# Substitutions in an antibody Fv modelled against molybdopterin synthase

A loop tyrosine, followed directly by a proline, marks this site on the catalytic subunit of bacterial molybdopterin synthase. Nearby lie a strand bearing two tryptophans and helices carrying charged side chains. The structures and binding effects described here are a model's predictions, plausible at best, and none has been measured.

Target sequence: MRVRVQREDFDPGAEIAALTDGRTDIGAVVSFTGLVRARNEAAGVAAMTLEHYPGMTERELERIVAQAEDRWPLQGVRVIHRYGTLYPGDRIVLVVTASAHRAAAFEAADFLMDYLKTRAPFWKLEDREDGQTWVAARDSDDTAAERWRNTPPESA

Starting antibody: VH: QVQLQQWGAGLLKPSETLSLTCAVYGVFFSDDYWYWIRQPPGKGLEWIGEINLEEYTRYNPSLKSRVTISVDTSKNQFSLKLSSVTAADTAVYYCARLRFDFSDGVYFYSDIWGQGTMVTVSS VL: DIQMTQSPSSLSASVGDRVTITCRASQSISSYLNWYQQKPGKAPKLLIYAASSLQSGVPSRFSGSGSGTDFTLTISSLQPEDFATYYCQQTYPPLFTFGQGTKLEIK

Predicted starting complex, target first:
Amino acid sequence: MRVRVQREDFDPGAEIAALTDGRTDIGAVVSFTGLVRARNEAAGVAAMTLEHYPGMTERELERIVAQAEDRWPLQGVRVIHRYGTLYPGDRIVLVVTASAHRAAAFEAADFLMDYLKTRAPFWKLEDREDGQTWVAARDSDDTAAERWRNTPPESA
Amino acid sequence: QVQLQQWGAGLLKPSETLSLTCAVYGVFFSDDYWYWIRQPPGKGLEWIGEINLEEYTRYNPSLKSRVTISVDTSKNQFSLKLSSVTAADTAVYYCARLRFDFSDGVYFYSDIWGQGTMVTVSS
Amino acid sequence: DIQMTQSPSSLSASVGDRVTITCRASQSISSYLNWYQQKPGKAPKLLIYAASSLQSGVPSRFSGSGSGTDFTLTISSLQPEDFATYYCQQTYPPLFTFGQGTKLEIK
């Protein structure tokens, strides 16, 4: 499936192979793997916990993948996003785009990642002074997604 | 146009199981979540839980041990069961549609509600 | 849990008045806030979603504003049909919570 939201880890190399195996119409593949960083060294082991809205999250991700396919000539797309408790070094997200054209593959992957960072319907469990609370993962990066809203689709 | 109609027994004795059904007209189940809310007499609204066509459920933690929401896609209906009722479960119960909008955020809202069913649990 | 506190709990006003009802969240909820109107014996009716977006079919005298923790519902010129109880609702998953309500009565 081209969009998956799952607790389990994934294998980026296997996903690229599955998308490209036996095909001759692909000239470029771009992949991005997002990883958990150890950002807050003062807190020691900084796990993050992500949740989503089952069904709705997948449908919204399918919708934005369809937007990328409308904007760029893509021969394949794979988006995998994890949820649950993740530790530093764990894979979070995979985006793979395949196209006959290098520029299309790069730009579509960048578009999808900007969306995932700013608008994807995931919630992160955060420690706050009054206890733990769920917050939208997208709160800090709305500006990055705005560039793609107003940018015309590129010609193939 | 979308409409919700609900029914079920309105008078229960303590320890019985509340059972309500909500029928959905004018829309396909697969697009939205469908949920139950209650309102005790003279009080505010309390979310009970929700379900989608794929039977993913989420329940209010305070009720989770006693609540079951289910869907019957062949009849375009969803239902609420609340077990082991007490007088504290006396309320008007509503079914509703949970819409979402991802245009520049993740916005949830309830645009269509059932007519309400008064459920009284005798003391 | 995110607690929603409405002010005032009740309000008396006359037809034609400008009415303001407020809602405060215990933490920032960005703009994930809805307003509902409820008349006695009736189901709630959506007025405003996403803090300021007017639902289709709702009169333009209703408006919503605010972000973060402080939100306001305004009725610019009160009509007889506007006497009701008003609820805010925050929509940060996993648990959506309502304010306790504001009852708007005839003066």

Numbering is sequential along each chain. Antibody residues are labelled VH or VL, and unlabelled residues belong to the target. Each trial is built on and compared with the incumbent, the best design up to that point, beginning with the starting antibody.

## VH contacts around Tyr53 and Met56

Trial 1, VH p.Tyr56Phe + p.Leu98Arg + p.Phe108Gly, is predicted to diminish binding greatly. In the incumbent, VH Tyr56 rests on Pro54, VH Leu98 grazes Tyr53, and VH Phe108 lies against Tyr53, Met56 and Trp123. The variant has no reliable placement on the target. Removing a ring and adding a charge beside this hydrophobic patch could both be costly, but their effects cannot be separated.

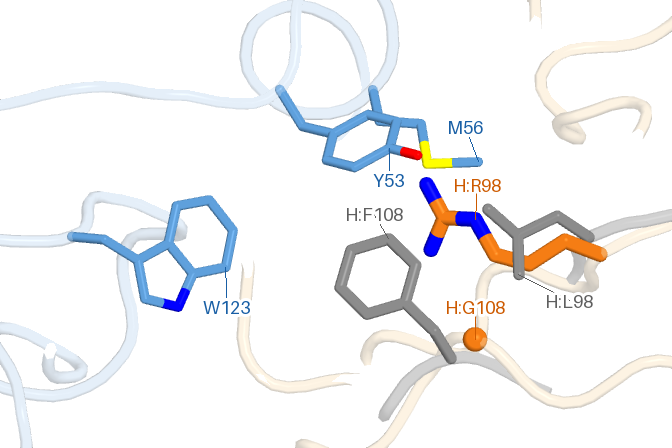
VH p.Phe108Gly and p.Leu98Arg are overlaid on the earlier pose near Tyr53, Met56 and Trp123, with old side chains gray, new ones orange and target residues blue. Only one of the repeated predictions is pictured each time, with dashes for its possible hydrogen bonds; the discussion ignores those that don't recur across predictions.

Trial 2 makes VH p.Tyr33Leu, and the modelled interface deteriorates sharply. VH Tyr33 stacks against Tyr53 and hydrogen-bonds to the backbone of Pro54. Leucine is hydrophobic but has neither the flat ring nor the hydroxyl, which may explain why the model cannot settle on a binding mode.

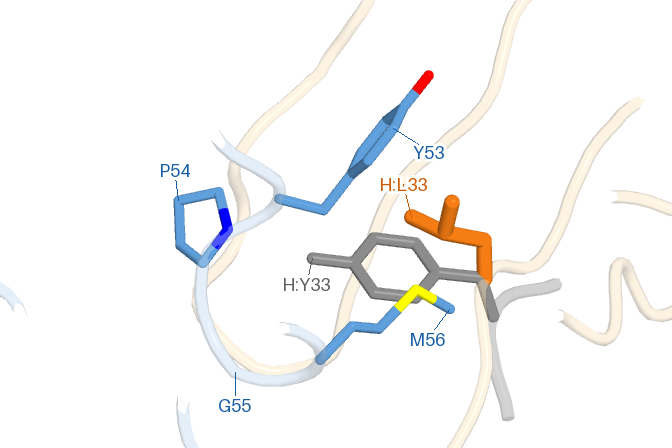
VH p.Tyr33Leu is shown with Tyr53, Pro54, Gly55 and Met56.

In trial 3, VH p.Phe102Thr leaves predicted binding essentially unchanged. The phenylalanine covers Met56, Glu60 and Pro121, whereas threonine keeps only Glu60 and adds a hydrogen bond to Arg63. The polar contact perhaps offsets the lost packing. A tie does not displace the incumbent, so VH Phe102 stays.

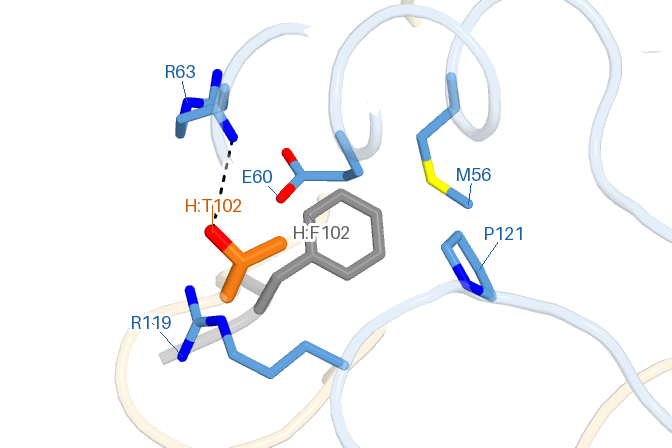
VH p.Phe102Thr is shown among Met56, Glu60, Arg63, Arg119 and Pro121.

Trial 4, VH p.Arg58Tyr, is computed to be unfavorable. VH Arg58 only brushes Tyr53, yet with tyrosine in its place the pose becomes uncertain. So light a contact does not explain the loss.

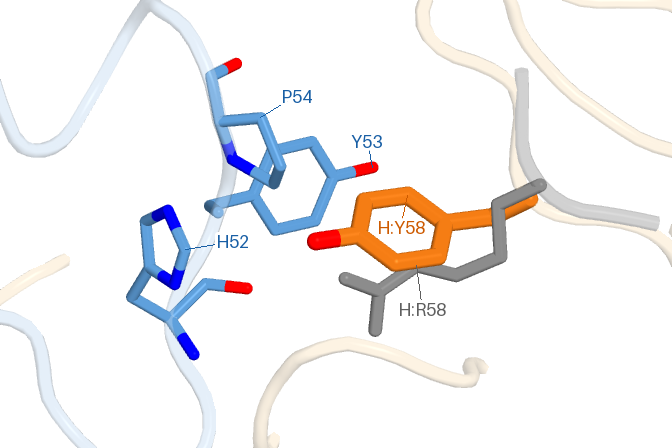
VH p.Arg58Tyr is overlaid on the earlier pose beside His52, Tyr53 and Pro54.

With VH p.Tyr33Ile, trial 5 is predicted to bind much worse. No dependable complex emerges. Like leucine, isoleucine cannot reproduce the aromatic contact with Tyr53 or the hydrogen bond to Pro54, suggesting that hydrophobic bulk alone is insufficient here.

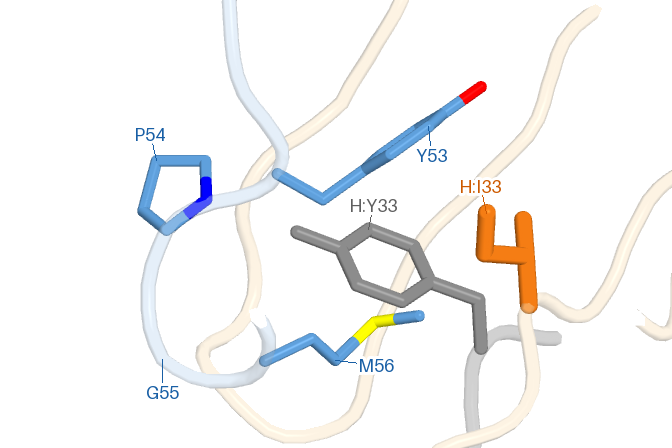
VH p.Tyr33Ile is shown with Tyr53, Pro54, Gly55 and Met56.

Trial 6 introduces VH p.Phe100Asn, which is predicted to diminish binding. VH Phe100 lies on Met56, a typical pairing of an aromatic ring with a sulfur-containing side chain. The smaller, polar asparagine probably covers that surface poorly, and the variant's placement is unresolved.

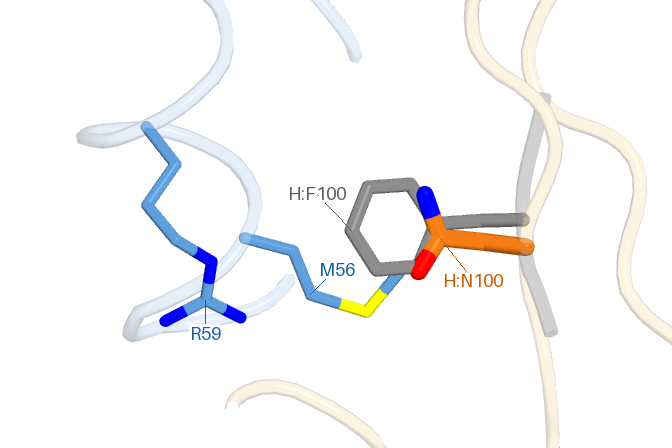
VH p.Phe100Asn is shown near Met56 and Arg59.

In trial 7, VH p.Tyr33Ala, the modelled interface deteriorates, though less than with leucine or isoleucine. Again there is no trustworthy pose. All three replacements remove the ring and hydroxyl that engage Tyr53 and Pro54, the likely common cause. The contacts do not show why alanine costs less. The starting antibody remains the incumbent.

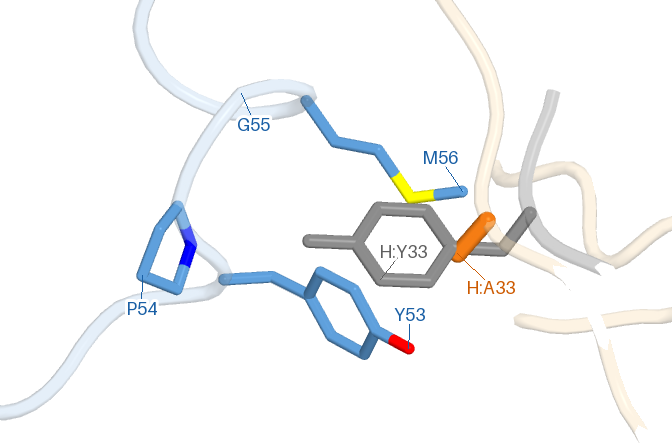
VH p.Tyr33Ala is shown with Tyr53, Pro54, Gly55 and Met56.

## The VL loops and the Trp134 strand

Trial 8, VL p.Tyr92Ile, is predicted to boost binding. The tyrosine sits against Val135, while isoleucine makes only glancing contact with Trp134. The new contact hardly accounts for the gain, although a smaller side chain may let CDR-L3 sit more easily along the strand. This variant becomes the incumbent.

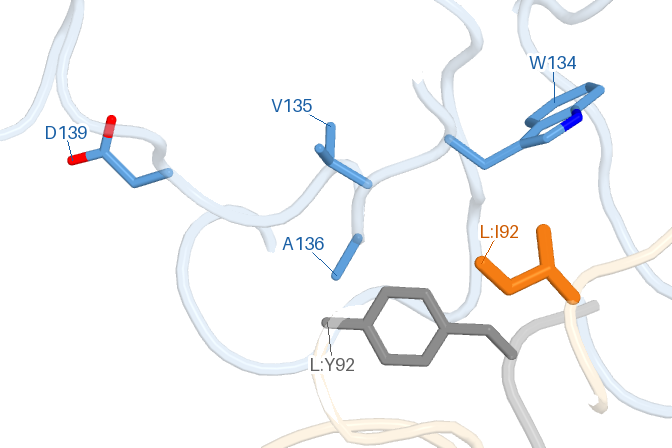
VL p.Tyr92Ile is shown with Trp134, Val135, Ala136 and Asp139.

Trial 9 makes VL p.Ser28His, with no appreciable change in predicted binding. Neither side chain maintains contact with the target. A salt bridge appears elsewhere, between VH Asp104 and Arg149, but brings no net benefit, and the substitution is not retained.

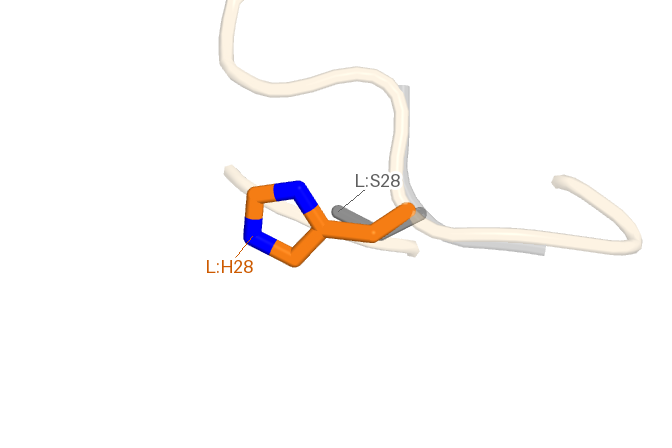
VL p.Ser28His is shown with the old binder overlaid on the new pose and no target residue close enough to draw.

## CDR-H2 and CDR-H3

In trial 10, VH p.Gly105Phe is computed to be neutral. The glycine has no lasting target contact, and the new ring leans on Arg138. Elsewhere, VH Arg58 gains packing with Tyr53, VL Tyr32 meets Ala136 and VL Gln27 hydrogen-bonds to Thr133, while VH Phe102 leaves Pro121. The position evidently has room for bulk, but the extra contacts yield no advantage and the incumbent stands.

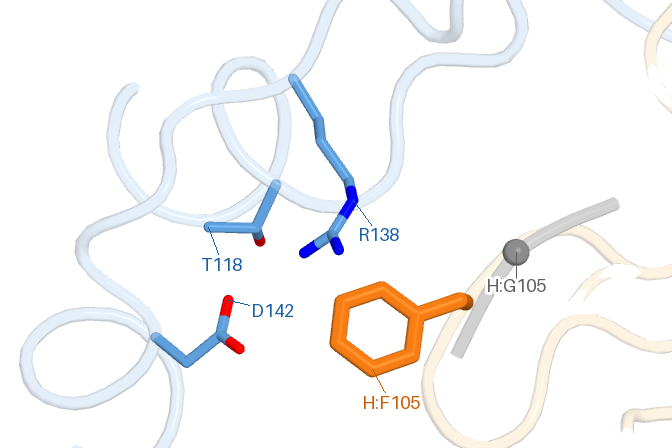
VH p.Gly105Phe is shown with Thr118, Arg138 and Asp142.

Trial 11, VH p.Glu50Phe, is computed to be strongly unfavorable. VH Glu50 both touches Tyr53 and hydrogen-bonds to it. Phenylalanine cannot form that bond and may crowd the target's ring, and the model finds no convincing arrangement of the complex.

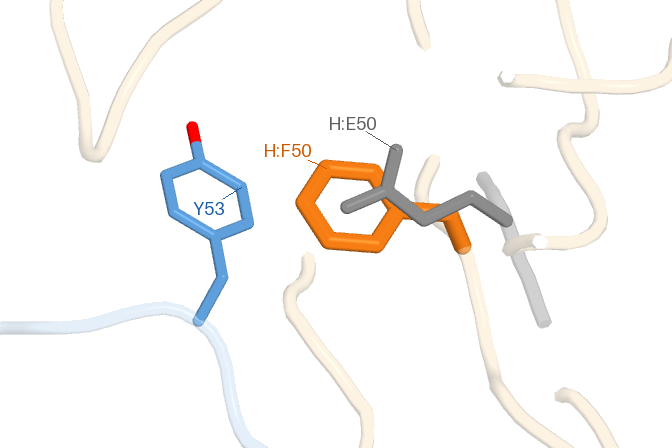
VH p.Glu50Phe is shown beside Tyr53.

With VH p.Gly105Arg in trial 12, the modelled interface improves. Where glycine offered no side chain, arginine forms a salt bridge with Asp139. VH Arg58 also settles against Tyr53, and VL Tyr32 against Ala136. Both of those contacts appeared with the neutral phenylalanine too, so charge pairing is the more likely source of the gain. VH Arg105 joins VL Ile92 in the incumbent.

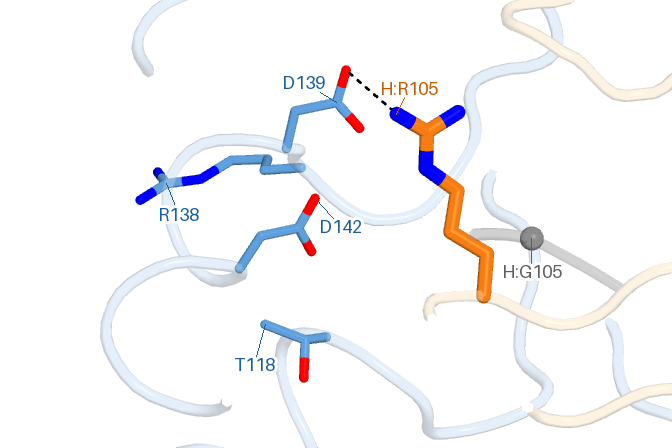
VH p.Gly105Arg is shown with Thr118, Arg138, Asp139 and Asp142.

Trial 13 combines VH p.Asn52Asp + p.Ser103Met + p.Phe108Trp and is predicted to bind far worse. In the incumbent, VH Asn52 hydrogen-bonds to the Pro54 backbone, the backbone of VH Ser103 bonds to Arg119, and VH Phe108 contacts Tyr53, Met56 and Trp123. The variant cannot be placed with confidence. Aspartate lacks asparagine's hydrogen-bond donor and tryptophan may be too large, but no single substitution can be blamed.

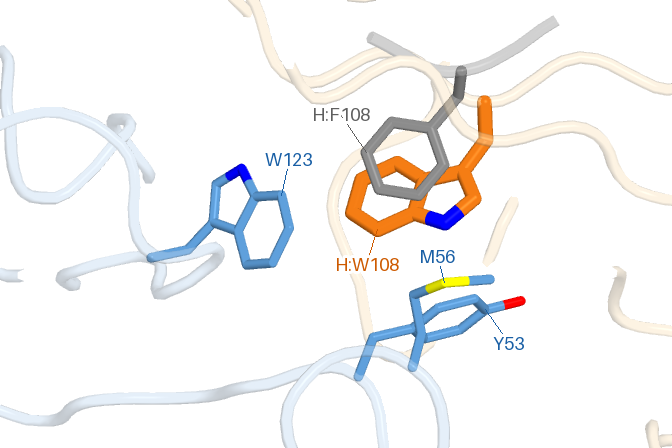
VH p.Phe108Trp is shown with Tyr53, Met56 and Trp123.

## CDR-L3 and the VH loops around Trp123

Trial 14, VH p.Leu53Lys + VL p.Pro93Ser + VL p.Pro94Ile, is predicted to boost binding greatly. Beforehand, VL Pro93 contacts Tyr53 and Trp123, and VL Pro94 contacts Trp134. The roles now switch: VL Ser93 meets Trp134, while VL Ile94 reaches across Glu51, His52, Tyr53 and Trp123. Removing the rigid prolines plausibly lets the loop present a branched hydrophobic side chain to this patch.

VH Leu53 has no persistent contact, and the lysine replacing it lies near Arg59, a potentially repulsive pairing. However, VH Glu54 gains a salt bridge with Arg59, VH Arg105 gains one with Asp142, and VH Val106 comes against Arg119. VH Glu50 loses its hydrogen bond to Tyr53, and VH Arg58 and VH Phe108 lose their packing on that ring. All three substitutions enter the incumbent, and the credit belongs to them as a set.

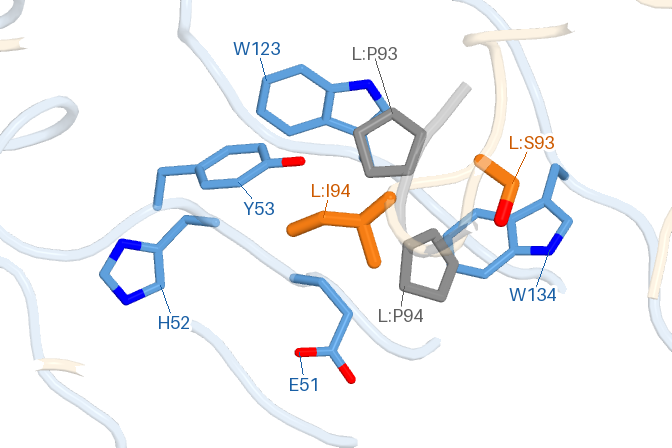
VL p.Pro94Ile and p.Pro93Ser are shown with Glu51, His52, Tyr53, Trp123 and Trp134.

Trial 15 makes VH p.Leu98Met + p.Phe100Arg + p.Ser103Glu, and the modelled interface deteriorates severely. VH Met98 preserves the leucine's contact with Tyr53. VH Arg100 keeps Met56 and forms a salt bridge with Glu60, but gives up the phenylalanine's contact with Tyr53. The backbone hydrogen bond at VH position 103 moves from Arg119 to Arg149.

Elsewhere, hydrogen bonds form from VH Glu50 to Tyr53 and from the VL Ile92 backbone to Trp123. Packing is lost between VH Phe102 and Met56, VH Val106 and Trp123, and VL Ile94 and His52. The polar gains apparently fail to repay the looser packing, though the responsible substitution is not isolated.

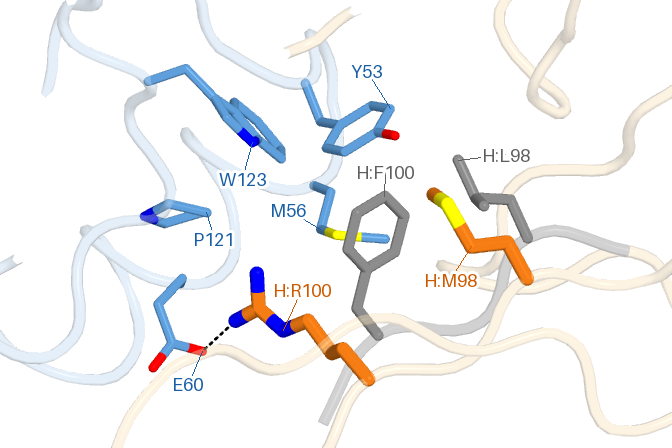
VH p.Phe100Arg and p.Leu98Met are shown with Tyr53, Met56, Glu60, Pro121 and Trp123.

Trial 16, VH p.Phe108Met, is computed to be favorable. In the incumbent the phenylalanine contacts only Trp123, whereas methionine reaches both Trp123 and Tyr53. A flexible hydrophobic chain probably fits the rearranged interface better than a rigid ring does. The substitution is carried forward.

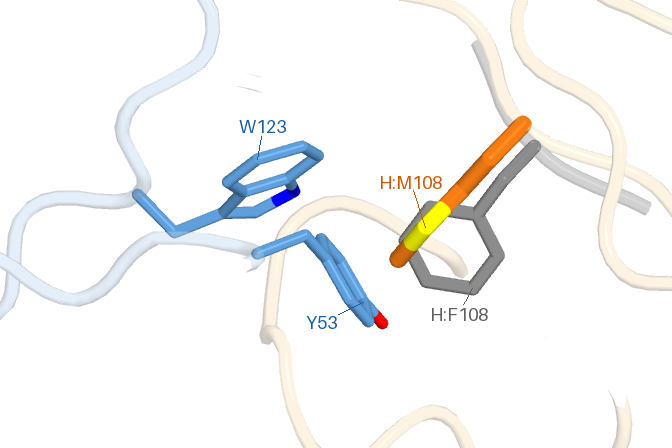
VH p.Phe108Met is shown with Tyr53 and Trp123.

With VL p.Ile92Lys, trial 17 is predicted to bind worse. Isoleucine by now lies against Trp134. Lysine extends along Trp134, Val135 and Ala136 and hydrogen-bonds to the Trp134 backbone, but VL Tyr32 loses Ala136. The longer chain may displace that neighbor or partly bury an unpaired charge. Isoleucine is kept, having outperformed both tyrosine and lysine.

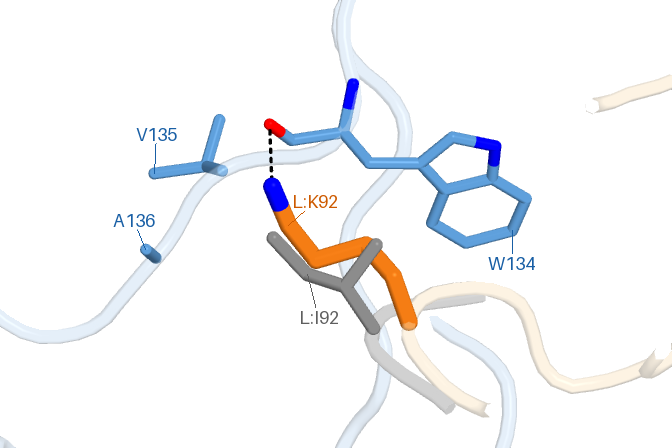
VL p.Ile92Lys is shown with Trp134, Val135 and Ala136.

## The resulting interface

The best design overall is that of trial 16, which has a confidently modelled interface and is predicted to bind far better than the starting antibody. It carries VH p.Leu53Lys + p.Gly105Arg + p.Phe108Met and VL p.Tyr92Ile + p.Pro93Ser + p.Pro94Ile.

Final antibody: VH: QVQLQQWGAGLLKPSETLSLTCAVYGVFFSDDYWYWIRQPPGKGLEWIGEINKEEYTRYNPSLKSRVTISVDTSKNQFSLKLSSVTAADTAVYYCARLRFDFSDRVYMYSDIWGQGTMVTVSS VL: DIQMTQSPSSLSASVGDRVTITCRASQSISSYLNWYQQKPGKAPKLLIYAASSLQSGVPSRFSGSGSGTDFTLTISSLQPEDFATYYCQQTISILFTFGQGTKLEIK

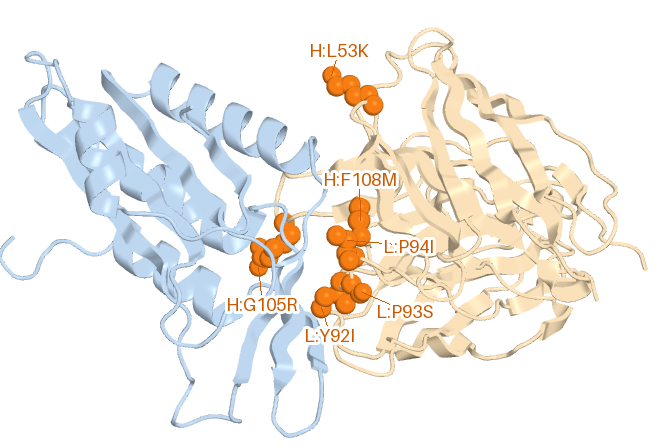
The whole final complex is shown with the target pale blue, the binder pale orange and side chains that differ from the start as orange spheres.

The predictions favor close, mostly hydrophobic packing around Tyr53, Met56 and Trp123. This comes from an aromatic ring at VH Phe100, a flexible chain at VH Met108, and aliphatic side chains at VH Leu98, VH Val106 and VL Ile94, although the last was tested only in combination. At the Tyr53–Pro54 loop they favor keeping VH Tyr33, for its ring and hydroxyl, along with the polar VH Glu50 and VH Arg58. VH Asn52 also bonds to the backbone of this loop.

At the edges, the models favor a compact hydrophobic residue at VL position 92, against Trp134, and a positive charge at VH position 105, facing Asp139 and Asp142. VH position 102 tolerates threonine, and VL position 28 appears indifferent to histidine. The changes to avoid are aliphatic replacements for VH Tyr33, the tested aromatics at VH positions 50 and 58, polar residues in place of VH Phe100, and lysine at VL position 92. Added hydrogen bonds and salt bridges are not predicted to help when they come at the expense of central packing.